# Nanobody mutations at the interface with a Flavobacteriales DUF2007 domain-containing protein

Target, DUF2007 domain-containing protein: MQPNYLCVFYGNHIDTLNIIYSLKKINITPIVKNESESARLAGFGIIDYQKKIYVHKDEFTKAEKLIKSIL

Starting nanobody (numbered sequentially along the chain): QVQLVESGGGLVQAGDSLRLSCAASGLSGSLLLMGWFRQAPGREREFVASINGFTGSTYGTDSVKGRFAISRDNAKNTMYLQMNSLKPEDTAVYYCAALVPSSIDDEYDYWGQGTQVTVSS

Modelled complex:
Amino acid sequence: MQPNYLCVFYGNHIDTLNIIYSLKKINITPIVKNESESARLAGFGIIDYQKKIYVHKDEFTKAEKLIKSIL
Amino acid sequence: QVQLVESGGGLVQAGDSLRLSCAASGLSGSLLLMGWFRQAPGREREFVASINGFTGSTYGTDSVKGRFAISRDNAKNTMYLQMNSLKPEDTAVYYCAALVPSSIDDEYDYWGQGTQVTVSS
């Protein structure tokens, strides 16, 4: 567990690639995790390969703003 | 602490429409995923529909497809379930739920108290 990193985005692979590229351009290096077969996602009717993007808590607000501007 | 409050339930006749609301408060960031579930008497709780907090992409179970529509108002932090062409088999307590992450391996499920929907024939 890495308590200093927070999930800033959850979505499909294509959106994730665009977000990673954009974050790196502003010097934010995200951590990306694949979330296949998660019991929580299955409970929401989603049984599919999905990705989560994590950033350091100190960069969360900046990353969130950037992501919202792309989508 | 995230809190979810449902409203908009009631008693209606078959063929009527209702719109359920789920107001979210206590957010420190964006919700990842929000959804509606329902539980009829003597049955297990079942998934109805969900919406991605960033993309707005939606998914709905087959039994309500074409009749129910999920949406979100980001300005009000409120999710809606528009229920059209209601049937007696839609009678249930409807629950709002949300997924909120706190760290890499942590995921939190938050649930509302439920709102009753009763559809008479």

All structures and binding effects described here are computed predictions, not experimental observations.

## CDR3 and position 57 of CDR2

Design 1 introduces p.Asp106Lys into the starting nanobody, the first template, and is expected to leave affinity essentially unchanged. Asp106 only grazes target Met1, and the lysine finds no stable partner. A side chain this peripheral can apparently reverse its charge at little cost. The mutation is not retained.

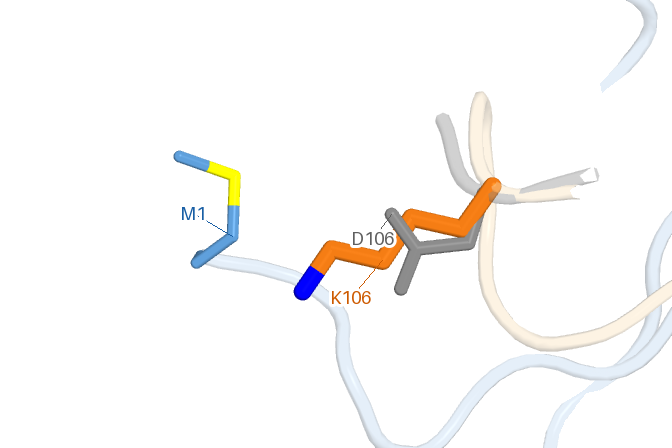
Nanobody p.Asp106Lys near target Met1, with the old side chain in gray, the new one in orange and target residues in blue. In every panel, a dashed line is a polar contact in that particular model; the text goes by what most predictions agree on, which may be fewer bonds.

In design 2, p.Pro101Ala is expected to enhance affinity greatly. The CDR3 proline rests against target Cys7, whereas alanine only brushes target Cys7 and Tyr54. Nanobody Ser30 gives up its hydrogen bonds to target Glu64 and settles against Cys7, bonding to its backbone, while nanobody Phe54 gains contact with target Tyr10. Removing the rigid proline ring may let the loops fit more closely along this target strand. Design 2 becomes the template.

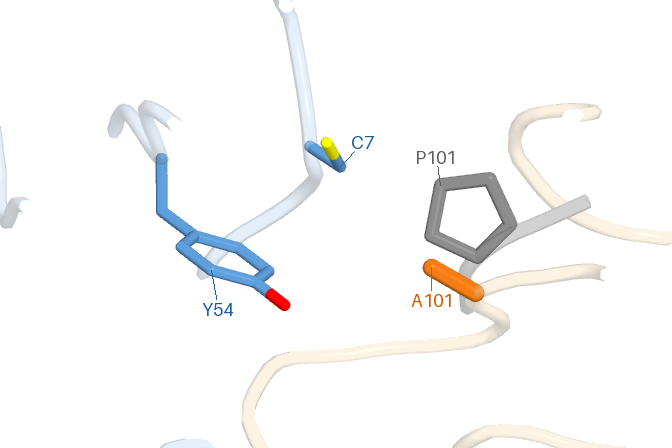
Nanobody p.Pro101Ala with target Cys7 and Tyr54.

Design 3, p.Ser57Thr + p.Asp106Glu, is expected to enhance affinity further. Neither Ser57 nor Thr57 in CDR2 engages the target, and Glu106 lacks even the faint contact of aspartate with target Met1. Nanobody Leu32 regains a contact with target Cys7 that was lost in design 2. The contacts do not clearly explain the gain, and neither mutation can be credited alone. Both are carried into the new template.

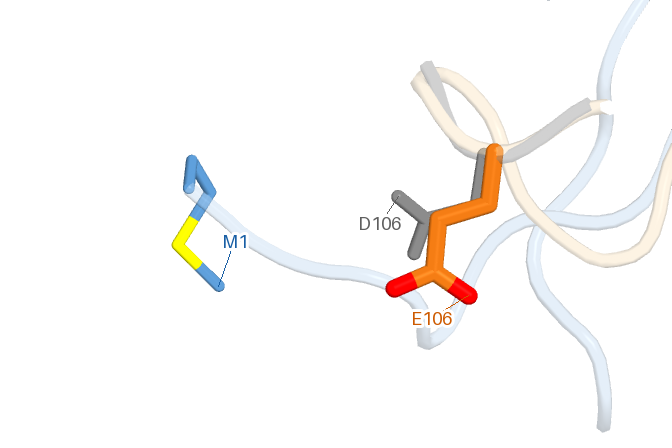
Nanobody p.Asp106Glu near target Met1.

For design 4, p.Ser28Thr + p.Asp109Ala, no appreciable change in affinity is expected. Position 28 in CDR1 makes no lasting contact as either residue. Asp109 lies against target Arg40 and forms a salt bridge with it, while alanine merely skims target Ala42. New contacts, including nanobody Leu33 with target Ile47 and nanobody Leu99 with target Ser38, may offset the loss. Design 3 remains the template.

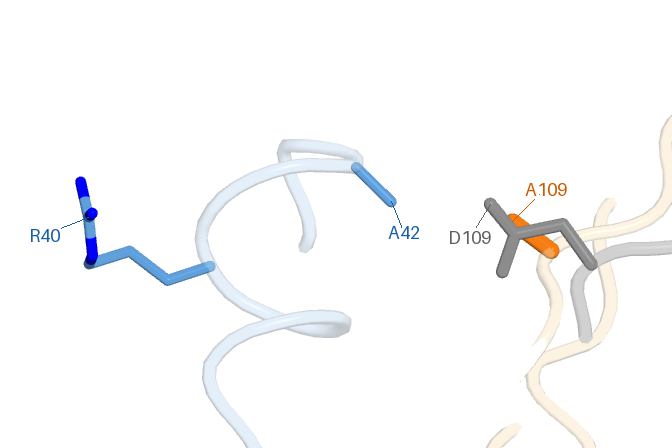
Nanobody p.Asp109Ala with target Arg40 and Ala42.

## Around target Phe44, the Cys7–Tyr10 strand and the N terminus

Design 5 carries p.Gly35Glu + p.Ser103Thr and is expected to reduce affinity sharply. Gly35 sits at the edge of target Phe44, and the glutamate replacing it forms a salt bridge with target Arg40. However, the pose shifts, and nanobody Leu33 loses target Tyr10, Phe44 and Ile46. Thr103 keeps the serine's contact with target Pro3. A charged side chain intruding beside a hydrophobic patch is a plausible cause, though the mutations are not tested separately. Both are dropped.

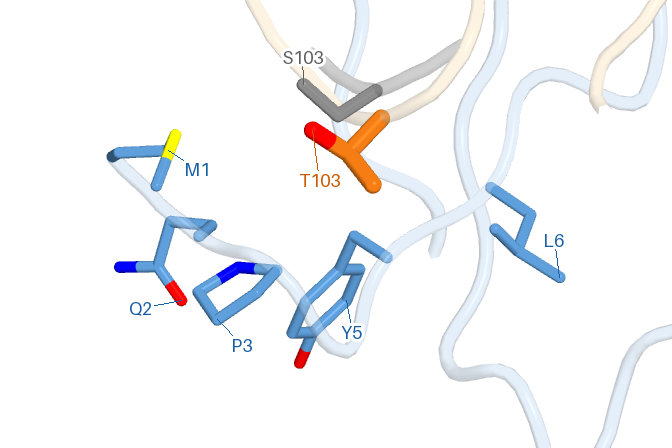
Nanobody p.Ser103Thr with target Pro3 and its neighbours Met1, Gln2, Tyr5 and Leu6.

The p.Phe54Tyr + p.Tyr108Leu pair in design 6 is expected to reduce affinity. Nanobody Phe54 lies along target Cys7, Val8, Phe9 and Tyr10. Tyrosine keeps most of this packing and hydrogen-bonds to the Cys7 backbone. Leu108 loses the tyrosine's light contact with target Arg40, and neighbouring nanobody Glu107 loses its backbone hydrogen bond to that arginine. Either mutation could be responsible, and the template is kept.

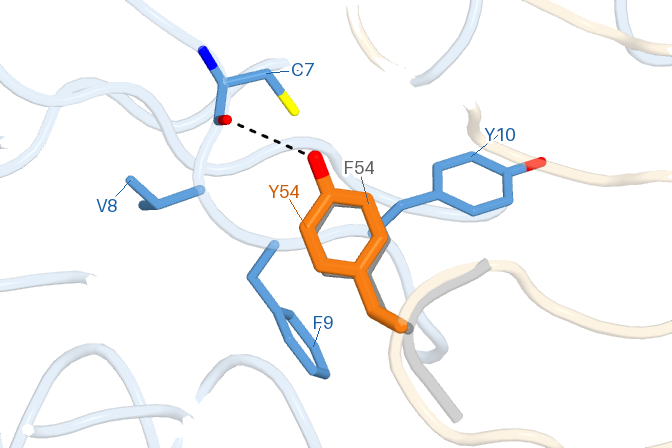
Nanobody p.Phe54Tyr with target Cys7, Val8, Phe9 and Tyr10.

With p.Ser103Asp + p.Ile104Arg, design 7 is expected to reduce affinity substantially. Ile104 nestles against target Ile31, Lys33 and Tyr54 and makes a backbone hydrogen bond to Lys33; arginine preserves none of this. Asp103 leaves target Pro3 and only brushes target Tyr5 and Leu6. A branched hydrocarbon probably suits the site better than a positive charge beside a lysine. A new salt bridge from nanobody Asp105 to target Lys52 does not compensate, and the pair is discarded.

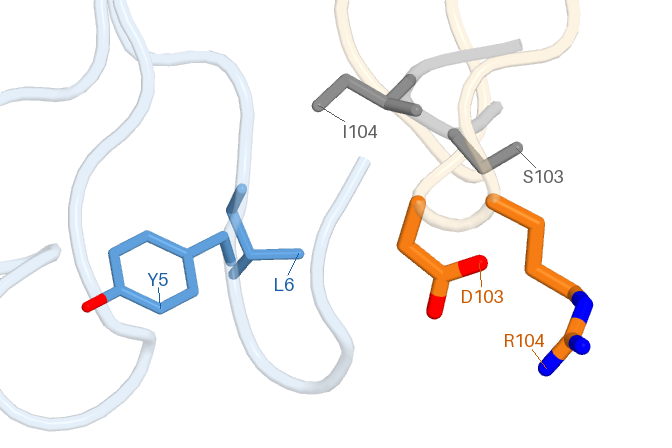
Nanobody p.Ser103Asp + p.Ile104Arg near target Tyr5 and Leu6, with the template laid onto the new pose.

## CDR3 and its neighbours in CDR1 and CDR2

Design 8, p.Tyr108Trp, is expected to reduce affinity severely. Although Tyr108 has only marginal contact with target Arg40, the tryptophan variant cannot be placed reliably on the target. The larger ring might disturb the shape of CDR3, but there are no dependable contacts to show this. The template keeps its tyrosine.

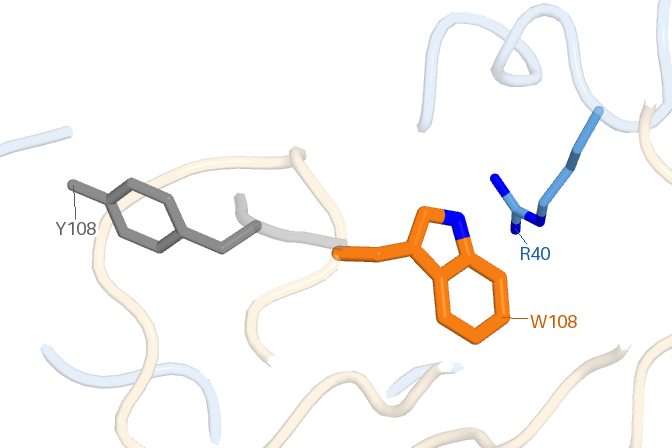
Nanobody p.Tyr108Trp near target Arg40.

In design 9, the CDR1 mutations p.Ser30Thr + p.Leu33Phe are expected to reduce affinity markedly. Thr30 preserves the serine's packing and hydrogen bond with target Cys7, and Phe33 meets target Tyr10, Phe44 and Ile46 just as leucine does. Farther away, nanobody Glu107 loses its backbone hydrogen bond to target Arg40. The contacts explain little, although the added bulk may fit poorly. Neither mutation is retained.

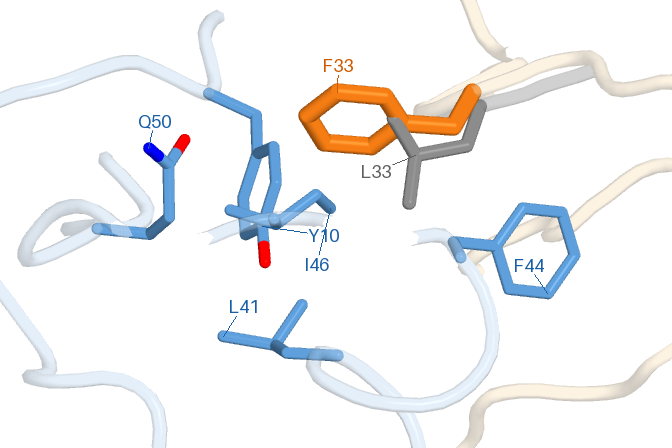
Nanobody p.Leu33Phe with target Tyr10, Leu41, Phe44, Ile46 and Gln50.

Affinity is expected to stay about the same in design 10, p.Leu33Val + p.Ser103Lys. The shorter valine no longer reaches target Tyr10 but remains against target Phe44 and Ile46, and Lys103 touches target Pro3 as serine does. In this combination, a smaller aliphatic residue seems sufficient for the hydrophobic patch, and position 103 accommodates a long, charged side chain. The template is unchanged.

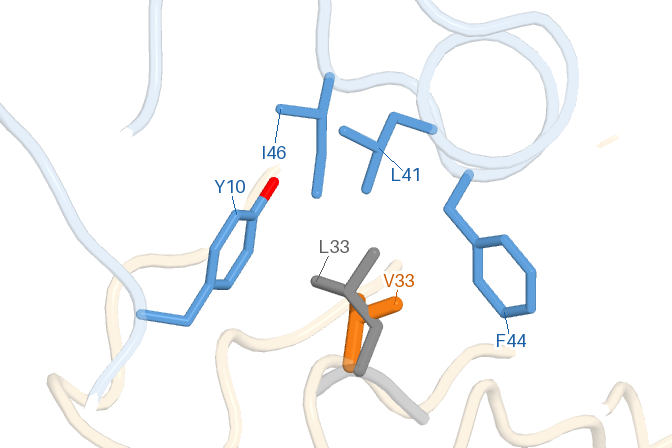
Nanobody p.Leu33Val with target Tyr10, Leu41, Phe44 and Ile46.

Design 11 combines p.Ser50Gly + p.Ile104Thr and is expected to reduce affinity. Glycine removes the CDR2 serine's packing against target Phe44 and its hydrogen bond to that residue's backbone. The smaller, more polar Thr104 abandons target Ile31, Lys33 and Tyr54 and only grazes target Met1. Nanobody Asp105 picks up target Lys52 and Tyr54, apparently without making up the difference. Both mutations give up contacts, so their shares are unknown, and both are set aside.

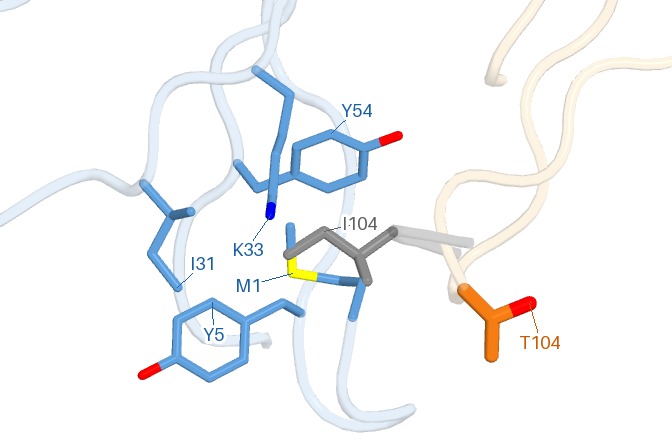
Nanobody p.Ile104Thr with target Met1, Tyr5, Ile31, Lys33 and Tyr54.

Design 12, p.Ser30Arg + p.Tyr108Asp, is expected to reduce affinity considerably. Arg30 retains the serine's interactions with target Cys7 and adds a salt bridge to target Glu64. Asp108 makes no lasting contact, despite a charge complementary to nearby target Arg40. Nanobody Glu107 loses its backbone bond to Arg40, and nanobody Leu99 loses target Phe44. These losses would fit a disturbance of CDR3, though the effect of Arg30 is not isolated. Design 3 stays the template.

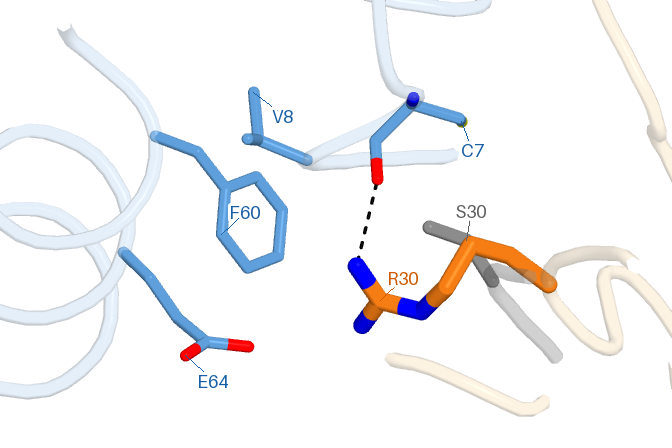
Nanobody p.Ser30Arg with target Cys7, Val8, Phe60 and Glu64.

## CDR3 beside target Arg40

On its own, in design 13, p.Asp109Ala is expected to have little effect on affinity. As in design 4, the packing and salt bridge with target Arg40 give way to a slight contact with target Ala42. Nanobody Leu99 gains target Ser38 and Ala39, while nanobody Ser50 loses its hydrogen bond to target Phe44. The salt bridge thus appears dispensable when the interface can readjust, but alanine offers no advantage and is not adopted.

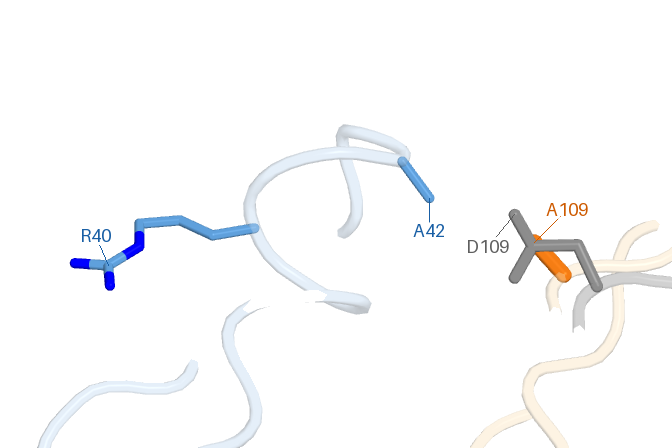
Nanobody p.Asp109Ala with target Arg40 and Ala42.

The single mutation p.Tyr108Lys in design 14 is expected to reduce affinity. Lysine loses the tyrosine's glancing contact with target Arg40, and nanobody Leu32 parts from target Cys7, although that also occurs in neutral designs. Charge repulsion cannot be a general explanation at position 108, since designs with leucine, tryptophan and aspartate also fare poorly. Tyrosine may instead support the loop's conformation, and it stays in the template.

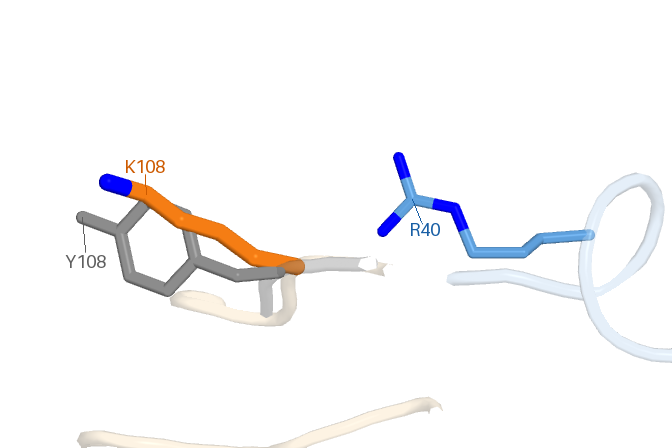
Nanobody p.Tyr108Lys near target Arg40.

Design 15, p.Asp109Gln, is expected to reduce affinity strongly. The template's aspartate pairs with target Arg40, whereas the glutamine variant yields no trustworthy binding geometry. Loss of the charge is unlikely to be the whole reason, because alanine is tolerated here. The longer side chain may be harder to accommodate, and the mutation is dropped.

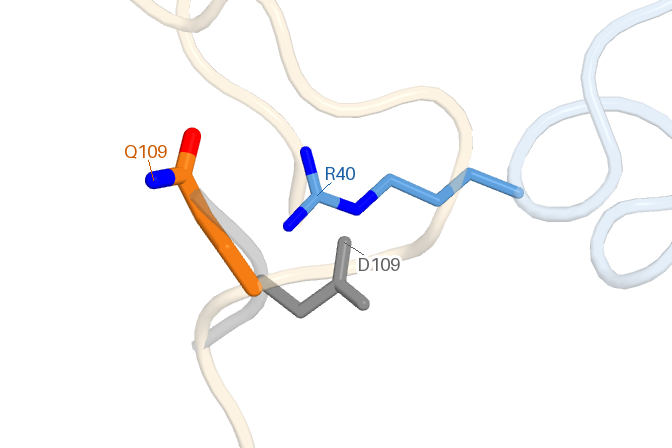
Nanobody p.Asp109Gln near target Arg40, with the variant laid onto the template's pose.

## CDR2 against target Tyr10 and Phe44

In design 16, p.Asn52Tyr is expected to reduce affinity greatly. Asn52 hydrogen-bonds to the backbone of target Tyr10, and with tyrosine in its place the model finds no convincing complex. A compact amide is well suited to the exposed edge of a strand, where a bulky ring probably cannot reproduce the bond. Asparagine is kept.

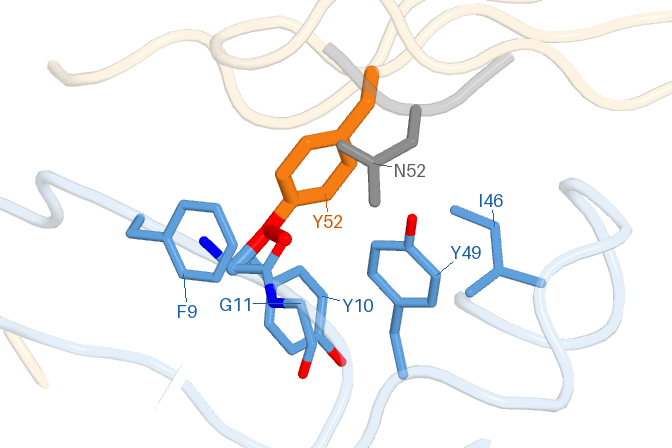
Nanobody p.Asn52Tyr with target Phe9, Tyr10, Gly11, Ile46 and Tyr49.

Design 17, p.Asn52Asp + p.Tyr108Arg, is also expected to reduce affinity by a wide margin. Its pose is too uncertain to show what becomes of the original contacts with target Tyr10 and Arg40. Aspartate matches asparagine in size but lacks the amide hydrogen-bond donor, which may matter at the Tyr10 backbone. Other replacements of Tyr108 are unfavorable on their own, however, so the loss cannot be assigned to Asp52. The template stands.

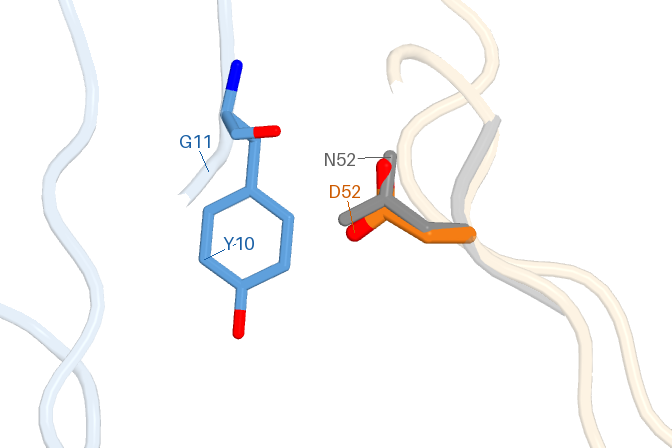
Nanobody p.Asn52Asp near target Tyr10 and Gly11, with the variant laid onto the template's pose.

For design 18, p.Ser50Phe is expected to reduce affinity sharply. Phenylalanine touches target Phe44, Ile46 and Ile47 but cannot make the serine's hydrogen bond to the Phe44 backbone. Nanobody Phe47 loses target Phe44, and nanobody Leu33 loses target Ile46, each finding another partner. Since the hydrogen bond also disappears in neutral designs 4 and 13, crowding of the existing hydrophobic cluster is the likelier cause. The mutation is not retained.

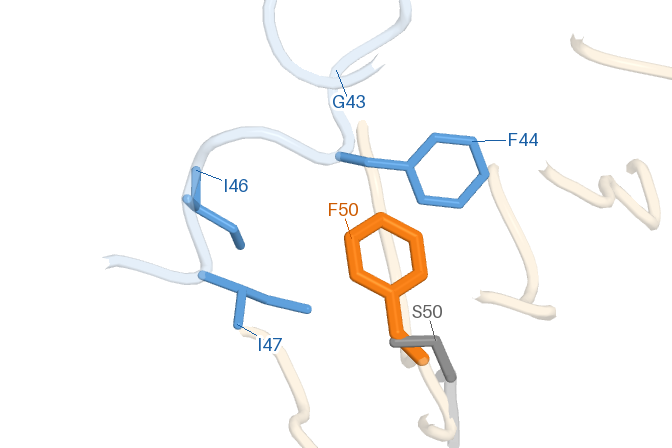
Nanobody p.Ser50Phe with target Gly43, Phe44, Ile46 and Ile47.

## The interface as a whole

The best design overall is design 3, carrying p.Ser57Thr + p.Pro101Ala + p.Asp106Glu. It is expected to enhance affinity greatly over the starting nanobody, and its interface is predicted with moderate confidence.

Final nanobody: QVQLVESGGGLVQAGDSLRLSCAASGLSGSLLLMGWFRQAPGREREFVASINGFTGTTYGTDSVKGRFAISRDNAKNTMYLQMNSLKPEDTAVYYCAALVASSIDEEYDYWGQGTQVTVSS

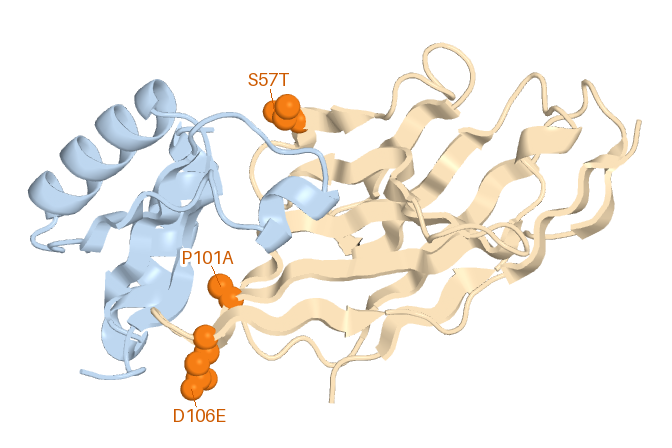
The final complex, with the target in pale blue, the nanobody in pale orange and the side chains that differ from the start as orange spheres.

The predictions favor a close hydrophobic fit around target Phe44 and its neighbours from Gly43 to Ile46, supplied by nanobody Leu33, Phe37, Phe47, Tyr59, Ala97 and Leu99. Within this cluster they favor a small serine at position 50, and designs with an aromatic at 33 or 50, or glutamate at 35, fare much worse.

Along the target's Cys7–Tyr10 strand, the favored nanobody has Ser30 and Asn52 hydrogen-bonding to the backbone, with Leu32 and Phe54 providing nonpolar cover. Alanine in place of proline at position 101 is the clearest single improvement.

In CDR3, the predictions favor hydrophobic Ile104 against target Ile31, Lys33 and Tyr54, although its replacements are tested only in pairs. Acidic nanobody residues 105, 107 and 109 meet target Lys33, Lys52 and Arg40, respectively; position 109 accepts alanine but not glutamine. Tyr108 is best preserved despite its slight contact, while positions 103 and 106 appear more permissive. Overall, the predictions favor keeping the existing packing and loop shape, and avoiding added bulk or new salt bridges that come at their expense.